Seventeen words would not be needed to name it, so here is the plain version: a nanobody for a Fis family regulator

The target was a Fis family transcriptional regulator from Oceanospirillales, possibly a single domain of it.

Target sequence: MNKVTAKFDSRVCKALATATEKANAISGFSHFSHQADWSNFPNSLMVSCHFQDAAQSVDSLLLEEKMAKLLQANLLKQGIKFKDIRKNIKLVTQP

Starting nanobody, numbered sequentially along the chain like the target: EVQLVESGGGLVQAGGSLRLSCAASGRTSGIDIMGWFRQAPGKERTFVARIEWNSGSTYYADSVKGRFTISRDNAKNTVYLQMNSLKPEDTAIYYCAARIYYGSTTWSVYWGQGTQVTVSS

Predicted complex (target, then binder):
């Protein structure tokens, strides 16, 4: 990883660490992971939100919006902005 | 990608009925929940009804039980909301949502653009 891409990755890691502090209060939340094609950053950034169980409640249908708002706020603090962050996140349930 | 398109909204007098439809298109093979939410002016989006795609089990907000019925047509990837005995407080934009799995562990939620329901007294 070259010096420029290491800076991008460091900023994402910082945003996700801060977002994790609030996300830990969400039932079933485990952790964030991320990947990107750093030559096409930030558009290629994909943040995965990992959950222990895919809840069958009404809250699960609203969870993507909650995570999007949380991640958008923290990524913006690191200078990372998207037109529609929902295209840059996905939700993952561990078996 | 998945698109959800709501239809069937409109203006109706109190006591009347409307039937909303929401058709899912695109990569729809992993749908496991579809549902309806609504948002009145100046309020947050609130749950109305949902249906589990495989089992057909239904769930309703207390405010609509006995008046609204959610149903599905799996072959058409479409969910319906039959709204009877409409009240002015049912006035809102109604949004369709779908939870869709890709493989066994990854999922996303897709939302439609909304359809306006206005109930006049």
């Amino acid at each position: 990883m070259n010096k420029v891409t290491a800076k991008f990755d460091s900023r994402v890691c910082k945003a996700l660490a801060t977002a994790t502090e609030k996300a830990n209060a969400i039932s079933g939340f485990s952790h964030f992971s991320h990947q990107a094609d750093w030559s096409n950053f930030p558009n290629s950034l994909m943040v995965s939100c990992h959950f222990q169980d895919a809840a069958q409640s009404v809250d699960s249908l609203l969870l993507e919006e909650k995570m999007a708002k949380l991640l958008q706020a923290n990524l913006l603090k690191q200078g990372i902005k998207f037109k529609d962050i929902r295209k840059n996140i996905k939700l993952v349930t561990q078996p | 990608e998945v698109q959800l398109v709501e239809s069937g909204g409109g203006l109706v007098q109190a006591g009347g009925s409307l039937r909303l439809s929401c058709a899912a298109s695109g990569r729809t093979s992993g749908i496991d929940i579809m549902g309806w939410f609504r948002q009145a002016p100046g309020k947050e989006r609130t749950f109305v009804a949902r249906i589990e795609w495989n089992s057909g089990s239904t769930y309703y907000a207390d405010s609509v039980k006995g008046r609204f019925t959610i149903s599905r047509d799996n072959a058409k990837n479409t969910v319906y909301l039959q709204m009877n005995s409409l009240k002015p407080e049912d006035t809102a934009i109604y949004y369709c949502a779908a939870r869709i799995y890709y493989g066994s562990t990854t999922w996303s939620v897709y939302w439609g653009q909304g359809t306006q329901v206005t109930v006049s007294s």

All structures and binding changes here were predicted by computation, and none was confirmed by measurement.

The first step was Y101V, which replaced an aromatic ring in the binder's CDR3 with a small branched side chain. The starting design had no settled position on the target, so Y101 had no contacts to assign. With Y101V, the binder was predicted to bind less tightly. It still lacked a reliable pose, leaving no contacts to explain the loss, and the start remained the running best.

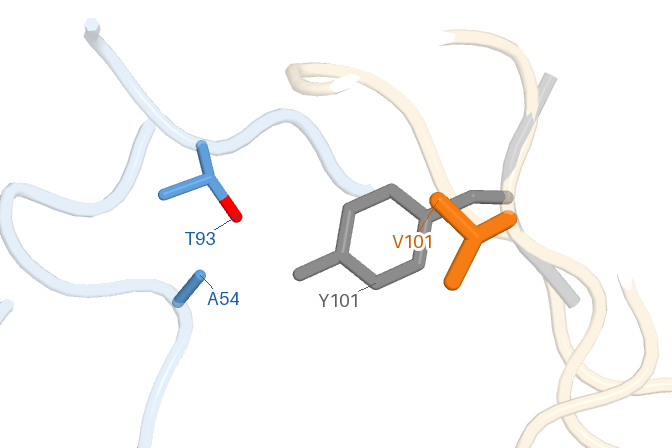
Y101V near target A54 and T93, with the old side chain in gray, the new one in orange and target residues in blue. Each close-up shows one of several predicted models, with close polar atoms joined by dashes; the text counts only contacts that most of the models share.

Next, E52P swapped an acidic CDR2 residue, also without known partners, for a rigid proline. It was a neutral change for predicted binding. The pose stayed uncertain, and the substitution was dropped.

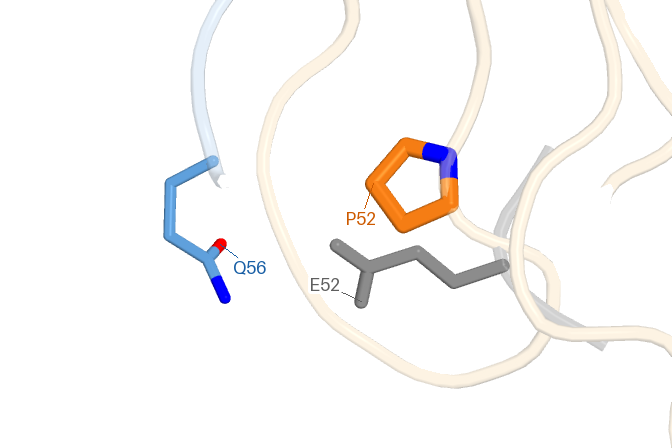
E52P with target Q56.

V109I added one carbon to a CDR3 valine whose contacts were unresolved. Carrying it, the binder was impaired in predicted binding relative to the running best. No dependable pose emerged to show why, and valine stayed.

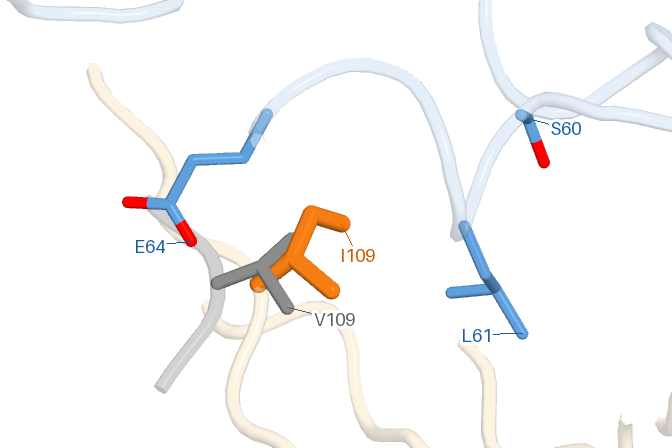
V109I with target S60, L61 and E64.

E52F returned to the unplaced CDR2 glutamate with a large hydrophobic ring. I'd call it neutral for predicted binding, and it was not kept. Neither proline nor phenylalanine had settled the binder, which suggested that removing this negative charge was not enough.

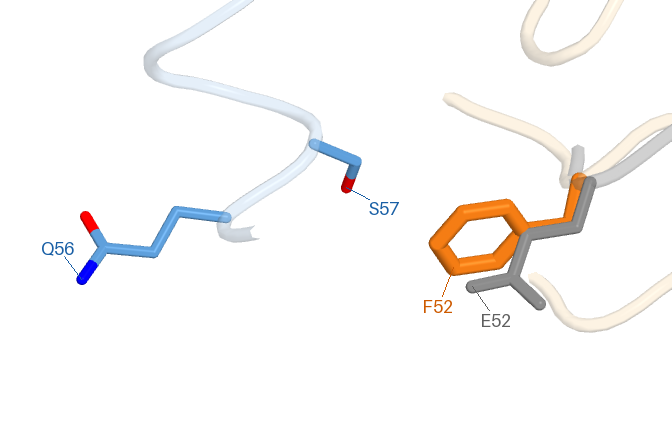
E52F with target Q56 and S57.

R50Y exchanged a CDR2 arginine, again with no assignable contacts, for tyrosine. Bearing this substitution, the binder was expected to bind with about the same strength. Its placement remained unclear, and arginine stayed.

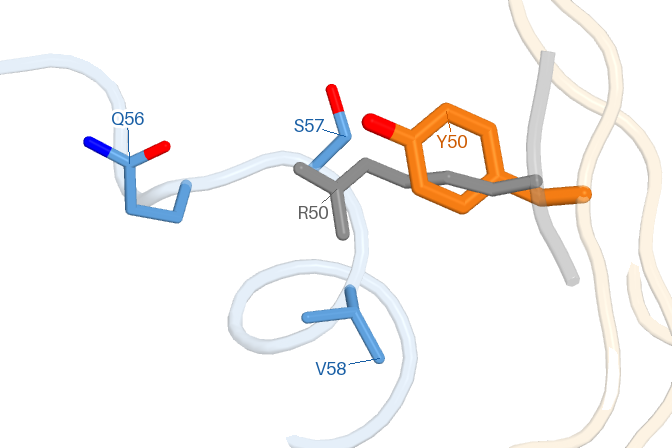
R50Y with target Q56, S57 and V58.

Y101Q put a flexible, polar amide in place of the unplaced CDR3 tyrosine. With it, the binder appeared in the model to bind less tightly, and it was discarded. There was still no trustworthy pose, but losses with both valine and glutamine hinted that the ring mattered.

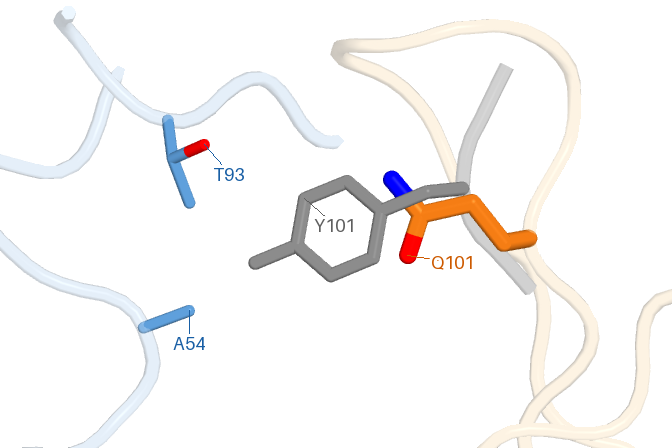
Y101Q with target A54 and T93.

The next step combined I33V in CDR1, E52Y in CDR2 and T105N in CDR3, none of whose original residues had established partners. Together they were a setback for predicted binding and were dropped. With no firm pose and all three made at once, none could be singled out.

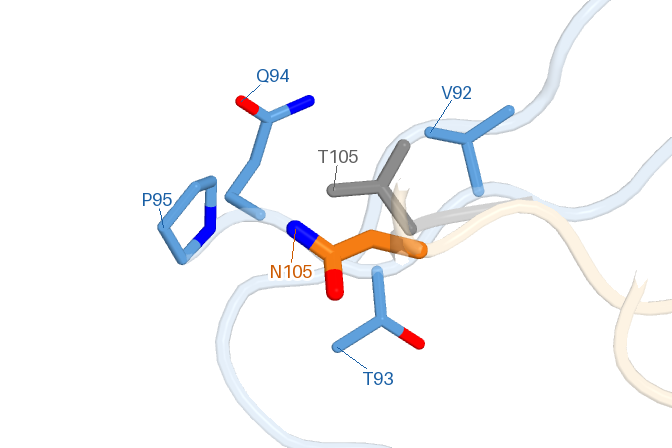
T105N with target V92, T93, Q94 and P95.

V109K gave the CDR3 valine, still without defined contacts, a long, positively charged replacement. Carrying it, the binder was impaired in predicted binding, and its pose was unresolved. Isoleucine and lysine are both larger than valine, so space may have been limited here. Valine stayed again.

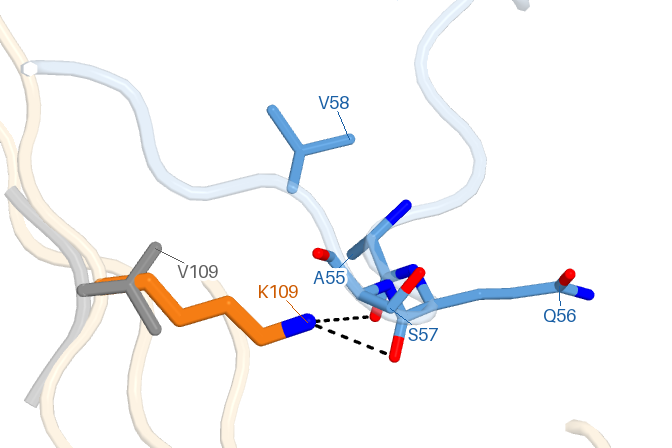
V109K with target A55, Q56, S57 and V58, the old binder laid onto the new pose.

R50N shortened the unplaced CDR2 arginine to a neutral amide. I'd call it neutral for predicted binding. The model did now place the binder, with N50 hydrogen bonding to S57 in a target loop. A plausible polar contact had brought no clear gain, and the start remained the running best.

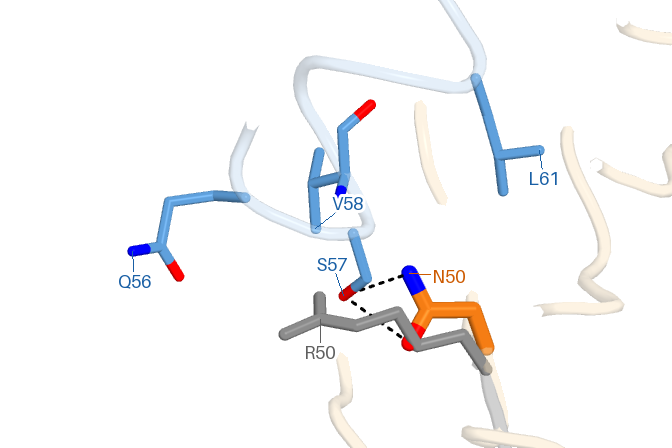
R50N with target Q56, S57, V58 and L61.

I33L in CDR1 then came with T105N and T106M in CDR3, all at positions with no known contacts in the running best. Bearing these substitutions, the binder was predicted to bind with roughly unchanged strength. L33 rested against target L61, and M106 against target K90. N105 lay along target T93 and hydrogen bonded to its backbone, including a bond between the two main chains. Reasonable as these contacts looked, the set was not carried forward.

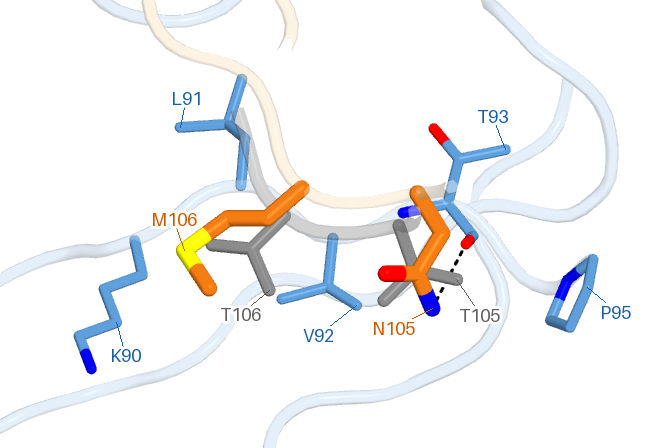
T105N and T106M with target K90, L91, V92, T93 and P95.

I31R replaced a hydrophobic CDR1 residue, likewise without assigned partners, with a long, positively charged one. With I31R, the binder was predicted to bind more tightly, and it became the running best. The binder now had a defined pose, yet R31 made no consistent contact with the target, so direct contacts did not explain the gain.

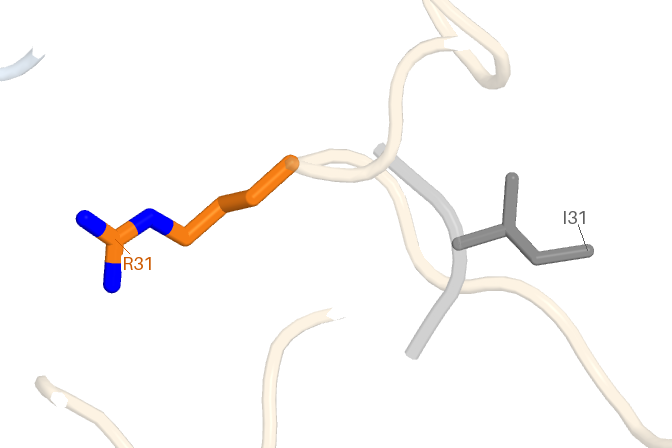
I31R, with the old binder laid onto the new pose and no target residue close enough to be drawn.

On that background, S108R lengthened a CDR3 serine that only grazed target E64. It was an improvement for predicted binding and was carried forward. R108 formed a salt bridge with E64, on a target helix, and hydrogen bonded to the backbone of target R86 and I89. The neighboring binder residue V109 also gained a backbone hydrogen bond to E64. Arginine probably suited the spot because it reached farther than serine, and its charged tip could pair with an acid while donating hydrogen bonds to backbone carbonyls.

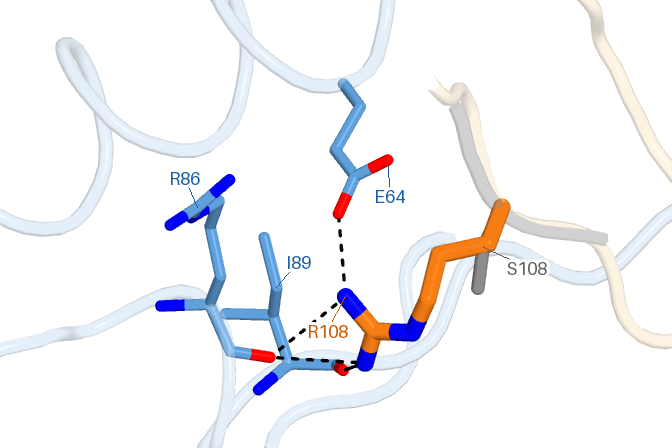
S108R with target E64, R86 and I89.

T105V swapped a hydroxyl for a methyl group in CDR3. The threonine had leaned on target T93 and shared a main-chain hydrogen bond with it. Carrying T105V, the binder was essentially unchanged in predicted binding, so the running best stood. V105 kept the bond and spread its packing across target V92, T93 and Q94. A bond between main chains needs no particular side chain, which may be why two residues of similar shape were interchangeable.

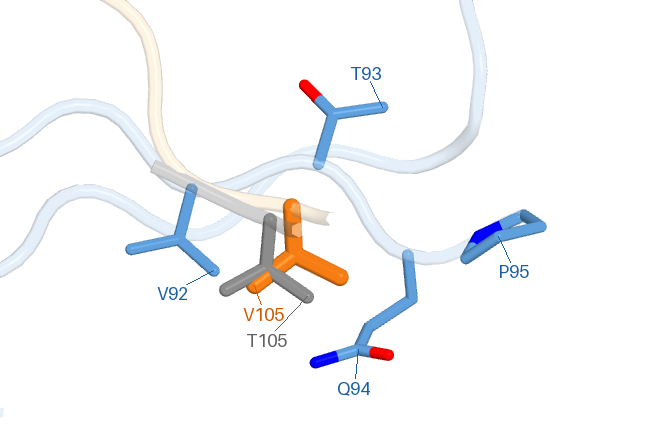
T105V with target V92, T93, Q94 and P95.

R99W put a bulky ring system in place of a CDR3 arginine that lightly brushed target A54, A55, S60 and L61. I'd call it a heavy loser for predicted binding, and it was discarded. The binder no longer had a reliable pose. Rigid tryptophan may not have fitted where arginine could bend, or the arginine may have supported the loop's shape. Light contact evidently did not mean that a position was free to change.

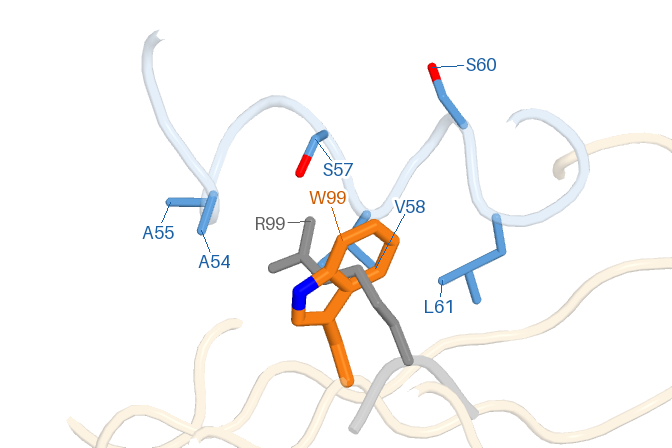
R99W with target A54, A55, S57, V58, S60 and L61.

Another step combined G35N in CDR1 with R50Y and Y59L in CDR2. Binder G35 had just reached target L61, R50 had skimmed target Q56 and L61, and Y59 had packed against target V58. Bearing these substitutions, the binder was predicted to bind far less strongly, and they were dropped. The defined pose was lost. Crowding near L61 or poorer packing on V58 could have been responsible, but the effects could not be separated. R50Y had been neutral alone, though only in a binder with no settled pose to lose.

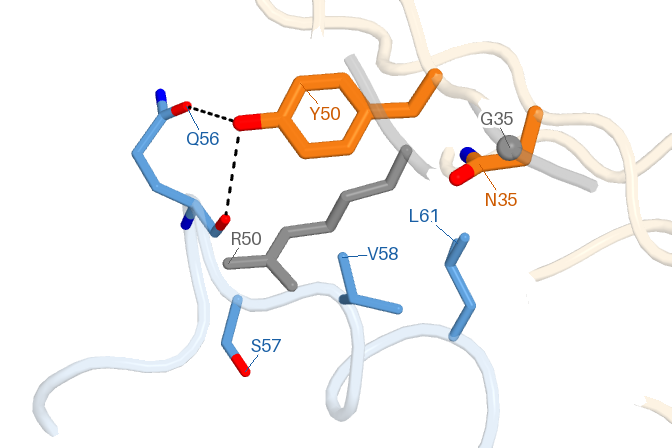
R50Y and G35N with target Q56, S57, V58 and L61.

S57N in the binder's CDR2 was then joined by Y102R and T105V in CDR3. Binder S57 and Y102 had no lasting target contacts, while T105 had its packing and main-chain bond with target T93. With all three, the binder was predicted to bind more tightly and became the running best. Neither N57 nor R102 engaged the target consistently, and V105 again kept the bond while packing along target V92, T93 and Q94. Elsewhere, binder R31 gained a hydrogen bond to the backbone of T93, and binder R45 lost a salt bridge with target E65. Since T105V alone had been neutral, the gain probably required at least one of the other substitutions, perhaps acting through loop shape or overall charge.

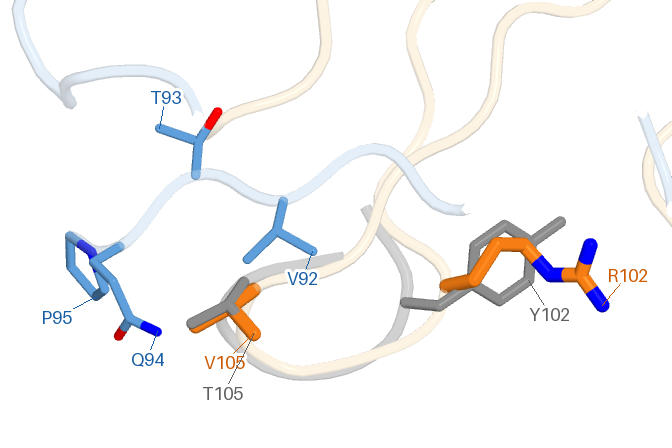
T105V and Y102R with target V92, T93, Q94 and P95.

Y101F removed the hydroxyl from a CDR3 tyrosine that made only glancing contact with target T93. It was a neutral change for predicted binding and was not kept. F101 brushed T93 just as lightly. Together with the valine and glutamine results, this suggested that the ring mattered more than the hydroxyl, although those earlier steps had used the starting design.

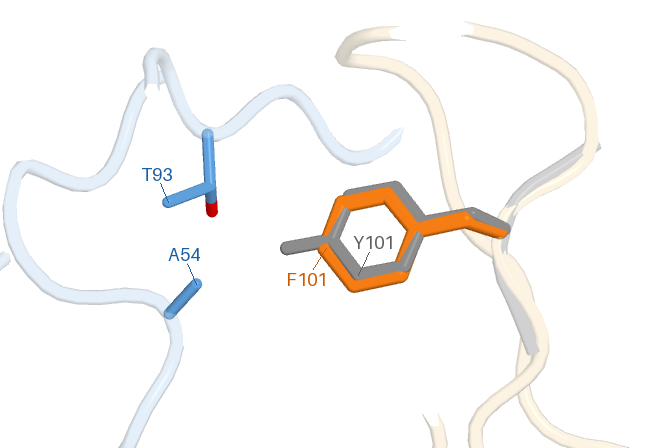
Y101F with target A54 and T93.

The best design overall carried I31R, S57N, Y102R, T105V and S108R. Its predicted binding was far better than that of the start, and its interface was modelled with confidence.

Final sequence: EVQLVESGGGLVQAGGSLRLSCAASGRTSGRDIMGWFRQAPGKERTFVARIEWNSGNTYYADSVKGRFTISRDNAKNTVYLQMNSLKPEDTAIYYCAARIYRGSVTWRVYWGQGTQVTVSS

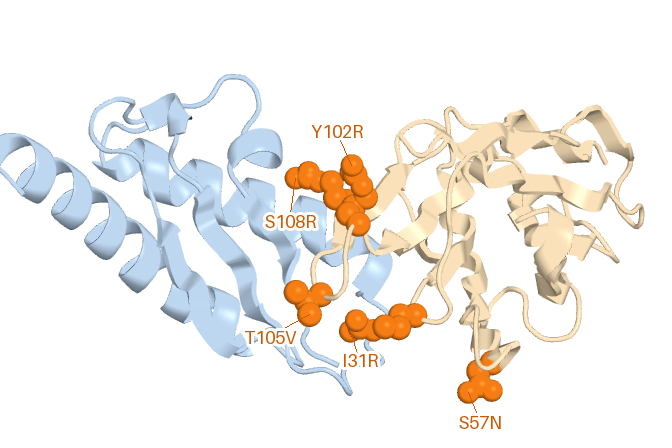
The whole final complex, with the target in pale blue, the binder in pale orange and the side chains that differ from the start as orange spheres.

For this target, the predictions favored hydrophobic cover over the helix bearing L61, L62 and L63. Binder I33, F37 and V109 packed against L61, and F37 and W111 against L62, so the framework contributed alongside the loops. Binder W107 lay against target F51, L63 and L91. On the nearby target loop, binder F47 covered V58, while R50 packed along S57 and V58 and hydrogen bonded to the backbone of Q56. Most of these residues were never varied alone, so the case for them rested mainly on the modelled structure.

The predictions also favored a CDR3 backbone paired with the target's L91 to T93 stretch. Binder W107 made a main-chain bond with L91 and also hydrogen bonded to T93. Position 105 made a main-chain bond with T93 and accepted either threonine or valine. Arginines supplied the charge pairs: binder R108 met target E64 and nearby backbone, while binder R31 ended up forming a salt bridge with target D53, bonding to the T93 backbone and resting on P95.

Finally, the predictions argued against tryptophan at binder position 99 and against making G35N, R50Y and Y59L together. More tentatively, they favored keeping an aromatic ring at 101 and nothing larger than valine at 109.